Shaping a nanobody against an EfeO-type cupredoxin-like domain

A leucine on a strand of this target, an EfeO-type cupredoxin-like domain-containing protein from Intrasporangiaceae, lies where the starting nanobody's framework and CDR3 loop come together. All structures and binding outcomes here come from computation, and nothing has been measured.

The target sequence is MPAPATVDLAVGEQLTLVVTSDHDDELHLHGFDVEDKLKAGVPTTVTVTGKDPGIYEVETHEPPLRLLKIAVR

The starting nanobody is QVQLQESGGGLVQAGGSLRLSCAASGTQYQSQNMGWYRQAPGKERELVAGIFKIFDVYYADSVKGRFTISRDNAKNTVYLQMNSLKPEDTAVYYCAVLIQQSEPHWRIKVYWGQGTQVTVSS

This is the structural model for those sequences.
Amino acid sequence: MPAPATVDLAVGEQLTLVVTSDHDDELHLHGFDVEDKLKAGVPTTVTVTGKDPGIYEVETHEPPLRLLKIAVR
Amino acid sequence: QVQLQESGGGLVQAGGSLRLSCAASGTQYQSQNMGWYRQAPGKERELVAGIFKIFDVYYADSVKGRFTISRDNAKNTVYLQMNSLKPEDTAVYYCAVLIQQSEPHWRIKVYWGQGTQVTVSS
């Protein structure tokens, strides 16, 4: 299955995401314990650090949408 | 500001065909992650078909061989050709665009259309 872009993140490295949606929503970064509210038109900045190796989903919930995968290695 | 307008939905008999269009405004040629989603009553919205990057095309298993996604960059429009339609394809179909840039940070912008109803009767 072709998928949203996959970003490589080394263990101990930081990744900064800036997410903007055209409607109110909720952002969830699996594996990083991040759930942030998105306000329509307002950029939301999230910074995470690679911990455990694996592939993790970045998604919204309202409605569900897969935005990105993070491959920690 | 990016805006998406879906069109082409309607009522069709099983075995018939429809072509959905999603016209985008306020975006550049770089809108490479476009997808069609559908939501039937009481169900979650699901990805049906998508164009990711320039060449990567995805289809859900339930629509493979029947649906074709395509893009006309000159018209800034994405299409979903739906053939051999089944009653199970009945849903509101939504277009979505994800605009992703890697510098200086990963930036993701999400835009949704308003939806177009597709109803497939027996």

Residues are numbered sequentially along each chain, without an antibody numbering scheme. That leucine is the target's Leu65. Nearby, the binder's CDR3 forms backbone hydrogen bonds along target Thr16 to Asp22, while CDR2 rests on the target's N-terminus. Every mutation is in the binder, and each trial is made from, and compared with, the best design so far.

What happens with Tyr58Arg, His105Phe and Tyr111Lys? Tyr58 lies against target Met1 and Pro2, His105 against target Thr16, and Tyr111 against target Asp22. Predicted affinity falls sharply. No reliable pose emerges, so although lysine might seem a natural partner for aspartate, there is no evidence of a salt bridge.

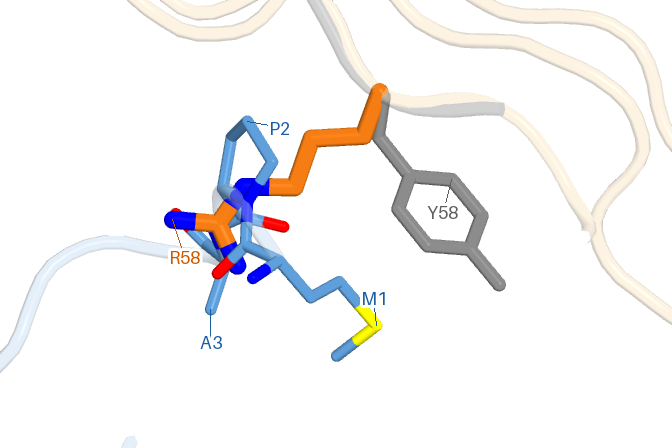
Tyr58Arg near target Met1, Pro2 and Ala3, overlaid on the earlier pose, with the old side chain gray, the new one orange and target residues blue. In every panel, a dashed line is a polar contact in that particular model; the text goes by what most predictions agree on, which may be fewer bonds.

How does the design respond to Val57Glu, Tyr58Ala and Leu98Ile? Val57 has no consistent contact, Tyr58 covers target Met1 and Pro2, and Leu98 touches target Leu65 and Leu67. The set is predicted to be tolerated, with no real gain, and is not kept. Glu57 stays clear of the target, Ala58 only grazes it, and Ile98 retains target Leu67. The ring at position 58 therefore seems dispensable here.

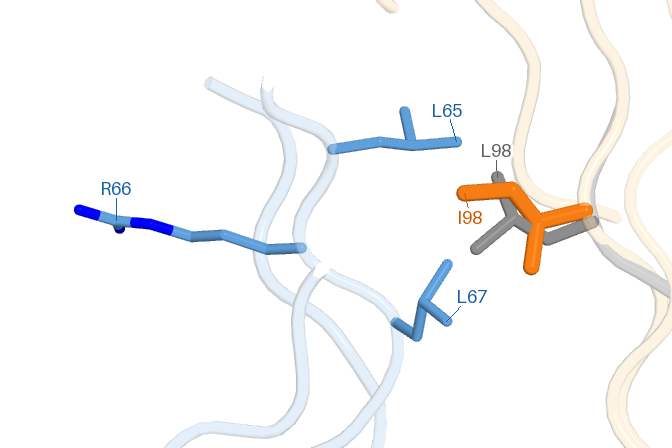
Leu98Ile with target Leu65, Arg66 and Leu67.

What about Tyr58Lys, Leu98His and Tyr111Met? These replace the binder's contacts with the target's N-terminus, its Leu65 and Leu67, and its Asp22, respectively. The variant is a far poorer predicted binder. It cannot be placed with confidence, but polar histidine may be ill suited to a patch of leucines.

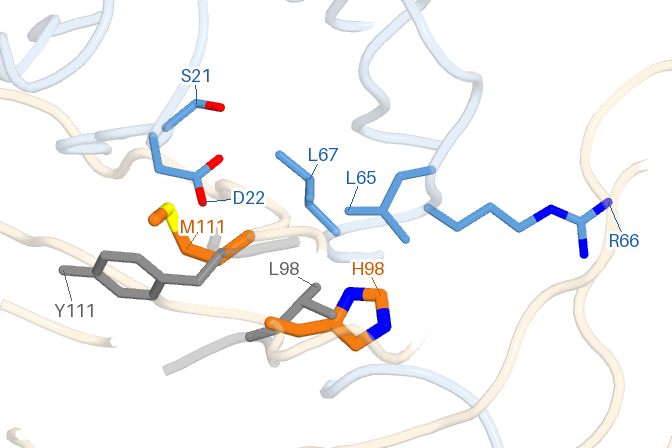
Leu98His and Tyr111Met overlaid on the earlier pose, near target Asp22, Leu65 and Leu67.

Suppose the same three contacts are altered by Tyr58Trp, Leu98His and Tyr111Phe: what then? Predicted affinity is lower, and the pose is again uncertain. Both tyrosine positions remain aromatic, which casts some suspicion on the recurring His98 without isolating it.

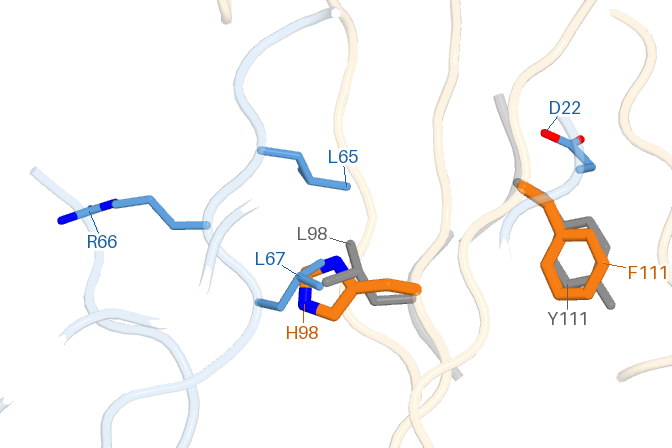
Leu98His and Tyr111Phe with target Asp22, Leu65 and Leu67.

What do Phe52Tyr, Phe55Gly and Val110Leu do? Phe52 sits on target Pro2 and Pro4, and Phe55 has no lasting contact. Val110 touches target Ser21 and Leu65 while its backbone bonds to target Thr20 and Asp22. Predicted affinity rises greatly, and this becomes the best design so far. Tyr52 touches target Met1 and Pro4 and hydrogen-bonds to the Pro2 backbone, presumably through its new hydroxyl. Leu110 keeps valine's partners, perhaps filling the space more snugly, and Gly55 makes no contact. Any of the three could contribute, and all are carried forward.

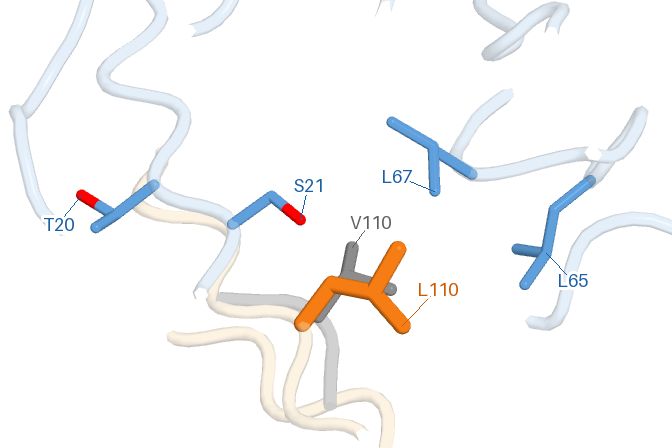
Val110Leu with target Thr20, Ser21, Leu65 and Leu67.

Where do Tyr58Ile, Leu110Val and Tyr111Arg lead? Tyr58 now touches only target Met1, Leu110 lies on target Ser21 and Leu65, and Tyr111 remains beside target Asp22. The combination is predicted to be very damaging, with no dependable pose. Valine supported the starting interface, so its return seems unlikely to be the whole cause.

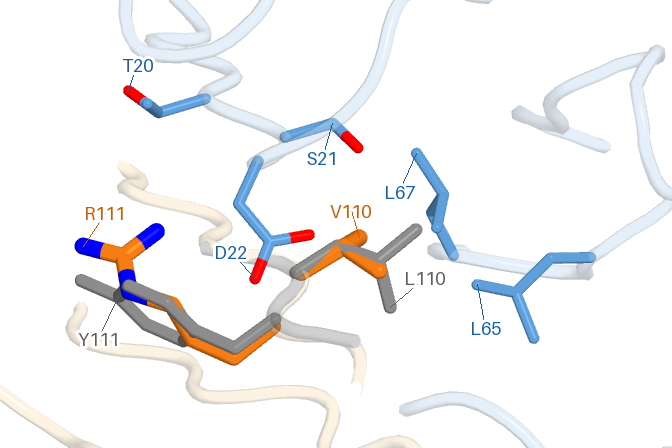
Leu110Val and Tyr111Arg with target Ser21, Asp22, Leu65 and Leu67.

How do Tyr52Lys, Leu98Tyr and Leu110Pro fare? Tyr52 bonds to target Pro2, Leu98 now spans target Pro4 and Leu67, and Leu110 pairs with the target's backbone. Predicted affinity drops steeply. The pose is unresolved, but proline lacks a backbone NH and would be expected to disrupt that pairing.

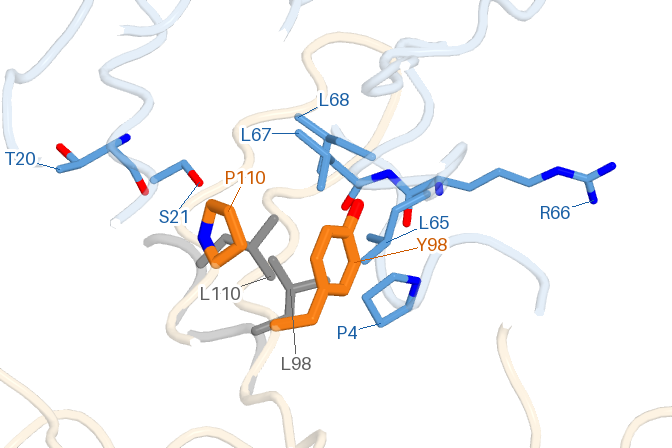
Leu110Pro and Leu98Tyr overlaid on the earlier pose, near target Pro4, Thr20, Ser21, Leu65 and Leu67.

What follows from Gln100Trp, His105Tyr and Trp106Leu? Gln100 bonds to the backbone of target Leu67, and His105 touches target Thr16. Trp106 covers target Ala5, Val7, Leu17 and Leu68, with backbone bonds to Thr16 and Val18. The result is a much poorer predicted binder. Trp100 trades the hydrogen bond for contact with target Ala5, and Tyr105 adds target Val18. Leu106 keeps only target Leu17 and the Val18 bond, probably being too small to cover this hydrophobic patch.

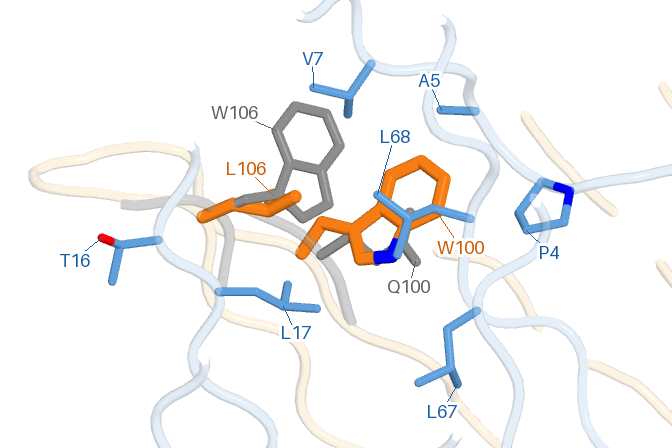
Trp106Leu and Gln100Trp with target Ala5, Val7, Leu17, Leu67 and Leu68.

What is the effect of Gly50Leu, Tyr52Phe and Gln100Phe? Gly50 skims target Met1, while Tyr52 and Gln100 bond to the backbone of target Pro2 and Leu67, respectively. Predicted affinity is far lower. Phe52 still lies along target Pro2 to Pro4, but Leu50 and Phe100 make only glancing contact, and binder Leu98 leaves target Pro4. Both hydrogen bonds vanish with little in return, a plausible cause.

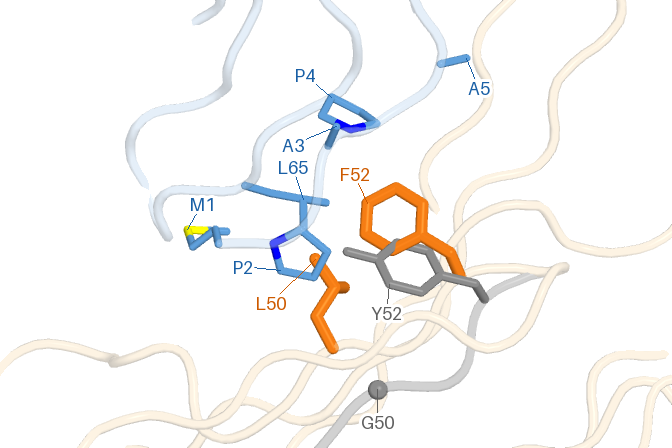
Tyr52Phe and Gly50Leu with target Met1, Pro2, Ala3, Pro4 and Leu65.

And Asn33Met, Met34Ile and Ile51Glu? Asn33 rests on target Pro4, and the other two brush target Met1. Predicted affinity falls. Met33 only grazes target Leu65 and Arg66, while Ile34 and Glu51 make no regular contact. The unchanged Tyr52 loses target Met1 and its bond to Pro2, suggesting that neighboring residues help position it.

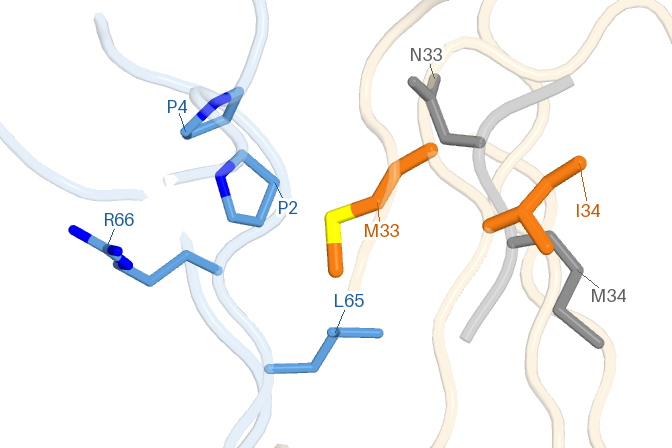
Asn33Met and Met34Ile with target Pro2, Pro4, Leu65 and Arg66.

What comes of Tyr52Arg, Tyr58Phe and Arg107Gly? Tyr52 holds target Met1, Pro2 and Pro4, Tyr58 touches target Met1, and Arg107 lies on target Val18. Together they are predicted to be highly damaging. Arg52 meets target Pro2 and Ala3 without the hydrogen bond, Phe58 loses contact, and Gly107 scarcely reaches target Val18. Binder Asn33 and Leu98 also leave target Pro4, so a looser hold on the N-terminus may be responsible.

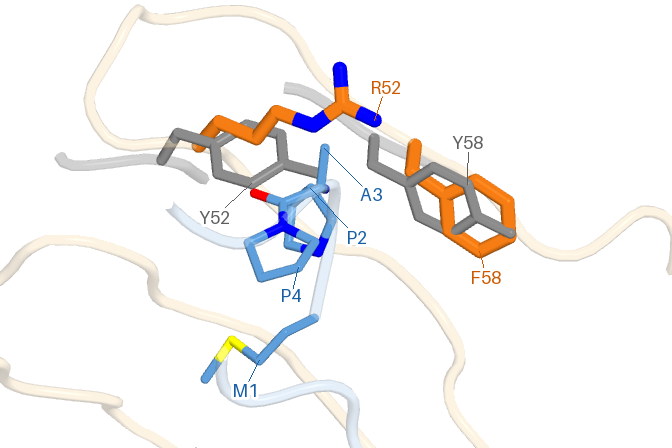
Tyr52Arg and Tyr58Phe with target Met1, Pro2, Ala3 and Pro4.

How do His105Ser, Trp106Met and Lys109Leu compare? His105 touches target Thr16, Trp106 covers the patch around target Leu17, and Lys109 grazes target Thr20. This is a poorer predicted binder. Ser105 and Leu109 make only faint contact. Met106, like leucine earlier, retains just target Leu17 and the Val18 bond, again suggesting that this pose favors a broad ring.

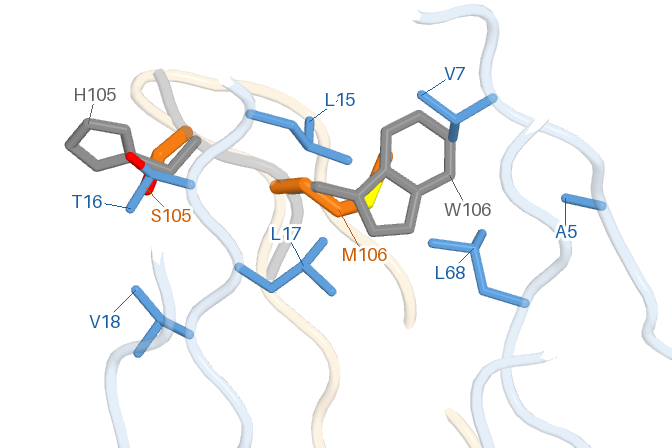
Trp106Met and His105Ser with target Val7, Thr16, Leu17, Val18 and Leu68.

What if the mutations are Tyr52Ile, Leu98Phe and Leu110Thr? Tyr52 and Leu98 share target Pro4, Leu98 also meets target Leu67, and Leu110 touches target Ser21 and Leu65. A large fall in predicted affinity follows. With no trustworthy pose, a lost hydrogen bond at 52, crowding at 98 and added polarity at 110 all remain possible causes.

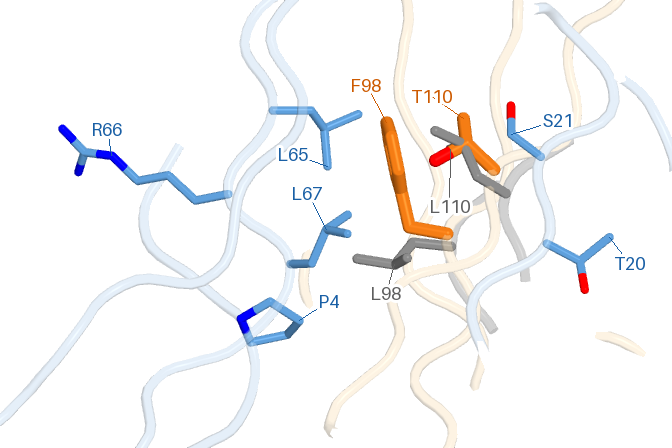
Leu110Thr and Leu98Phe overlaid on the earlier pose, near target Pro4, Ser21, Leu65 and Leu67.

What do Gln28Ser, Trp106Ile and Lys109Tyr bring? Gln28 has no stable contact, Trp106 covers the target's Leu17 patch, and Lys109 brushes target Thr20. Predicted affinity is essentially unchanged, and the mutations are not kept. The pose is different, however. Ser28 still makes no contact, but Ile106 moves to target Val19, Ser21 and Leu67, and Tyr109 now bonds to the backbone of target Val18. The rearrangement may compensate for losing tryptophan, so it does not show that isoleucine suits the original patch.

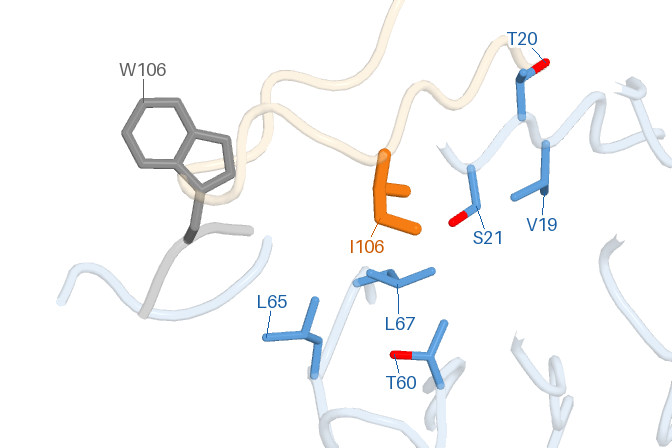
Trp106Ile with target Val19, Ser21 and Leu67, with the old binder overlaid on the new pose.

How does the interface take Tyr52Ile, Trp106Arg and Leu110Trp? The old residues engage the target's N-terminus, Leu17 patch and Ser21 region, respectively. Predicted affinity is much lower. Trp110 touches a wide area, including target Val19, Leu38 and Thr60, but its backbone bonds are gone, as are the hydrogen bonds from positions 52, 100 and 106. Ile52 meets target Pro2 and Ala3, and Arg106 only target Val7. Extra bulk apparently cannot replace strand pairing.

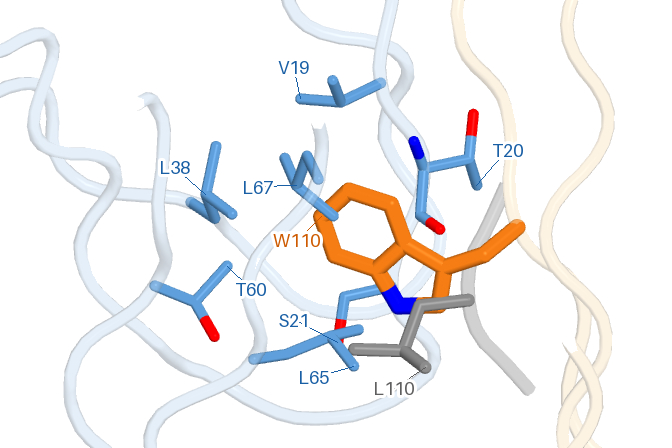
Leu110Trp with target Val19, Thr20, Ser21, Leu38, Thr60, Leu65 and Leu67.

What happens with Asn33Phe, Tyr52Phe and Tyr111Leu? Asn33 and Tyr52 both touch target Pro4, Tyr52 bonds to target Pro2, and Tyr111 lies against target Asp22. The set is predicted to be damaging. Leu111 keeps its contact, but Phe33 shifts to target Leu65 and Phe52 touches only target Pro2, without the bond. Binder Leu98 also leaves target Pro4, and uncovering that proline may explain the decline.

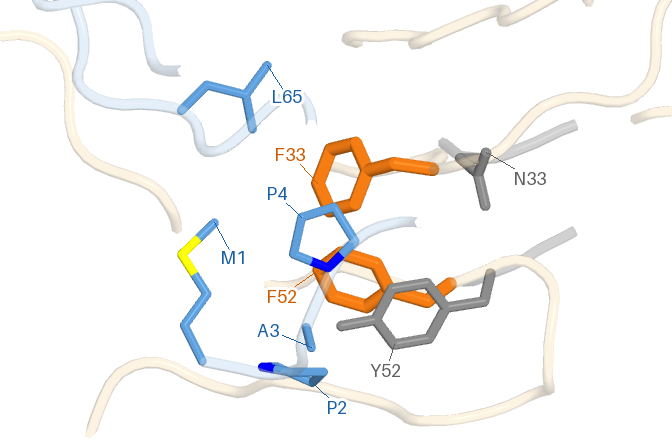
Tyr52Phe and Asn33Phe with target Met1, Pro2, Pro4 and Leu65.

What do Gln32Asp, Asn33Tyr and Gln100Ile do? Gln32 has no persistent contact, Asn33 touches target Pro4, and Gln100 bonds to the backbone of target Leu67. The variant is a far better predicted binder, and all three mutations are kept. Tyr33 bridges target Pro4 and Leu65, Ile100 settles on that same proline, and Asp32 grazes it. Binder Tyr37 gains target Pro63, and Tyr52 exchanges target Met1 for Ala3. Enclosing the nonpolar proline ring plausibly outweighs losing the bond to target Leu67 and the contacts with target Thr16, though no mutation can be credited alone.

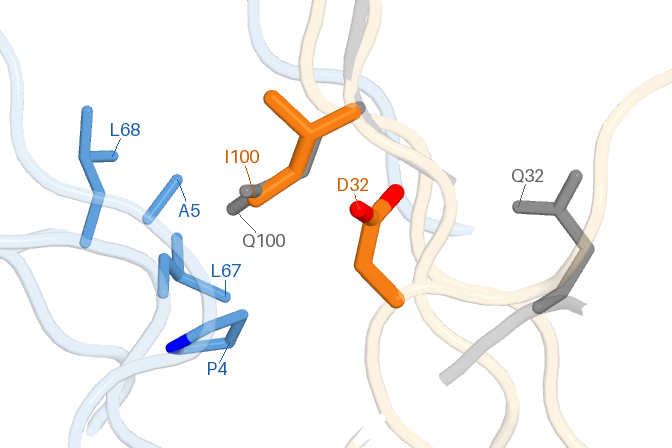
Gln100Ile and Gln32Asp with target Pro4, Ala5, Leu67 and Leu68.

This design is the best overall, with a confidently modelled interface and far higher predicted affinity than the start. It carries Gln32Asp, Asn33Tyr, Phe52Tyr, Phe55Gly, Gln100Ile and Val110Leu.

Its sequence is QVQLQESGGGLVQAGGSLRLSCAASGTQYQSDYMGWYRQAPGKERELVAGIYKIGDVYYADSVKGRFTISRDNAKNTVYLQMNSLKPEDTAVYYCAVLIIQSEPHWRIKLYWGQGTQVTVSS

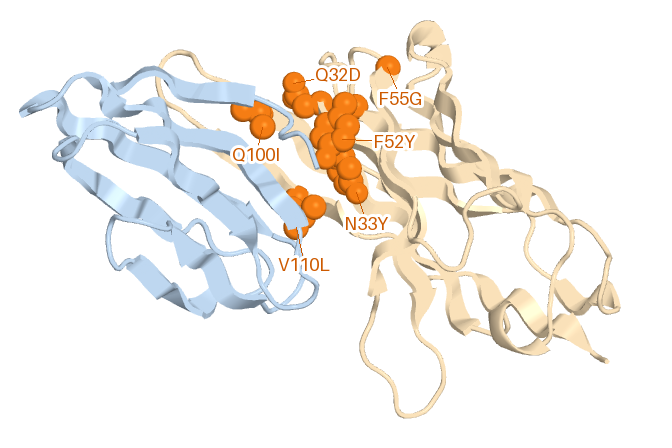
The final complex, with the target pale blue, the binder pale orange and side chains that differ from the start as orange spheres.

The predictions favor a binder that pairs with the target's strand and covers the nonpolar surface beside it. Binder positions 106, 108 and 110 supply backbone bonds to target Val18, Thr20 and Asp22. In this pose, their preferred side chains are tryptophan at 106 over target Val7 and Leu17, the untested isoleucine at 108 among target Val19, Leu67 and Leu68, and leucine at 110 against target Leu65. Framework Tyr37, Arg45 and Trp112, also never varied, cover the area around target Pro63.

At the target's N-terminus, the predictions favor tyrosine at binder position 52, bonding to target Pro2, and a collar around target Pro4 formed by tyrosine at 33 and aliphatic residues at 98 and 100. They lean against rings at 98, proline or great bulk at 110, smaller or charged replacements for Trp106 in this pose, and replacing Tyr111, even with a positive charge beside target Asp22. Because the mutations came in groups, each of these preferences remains an inference.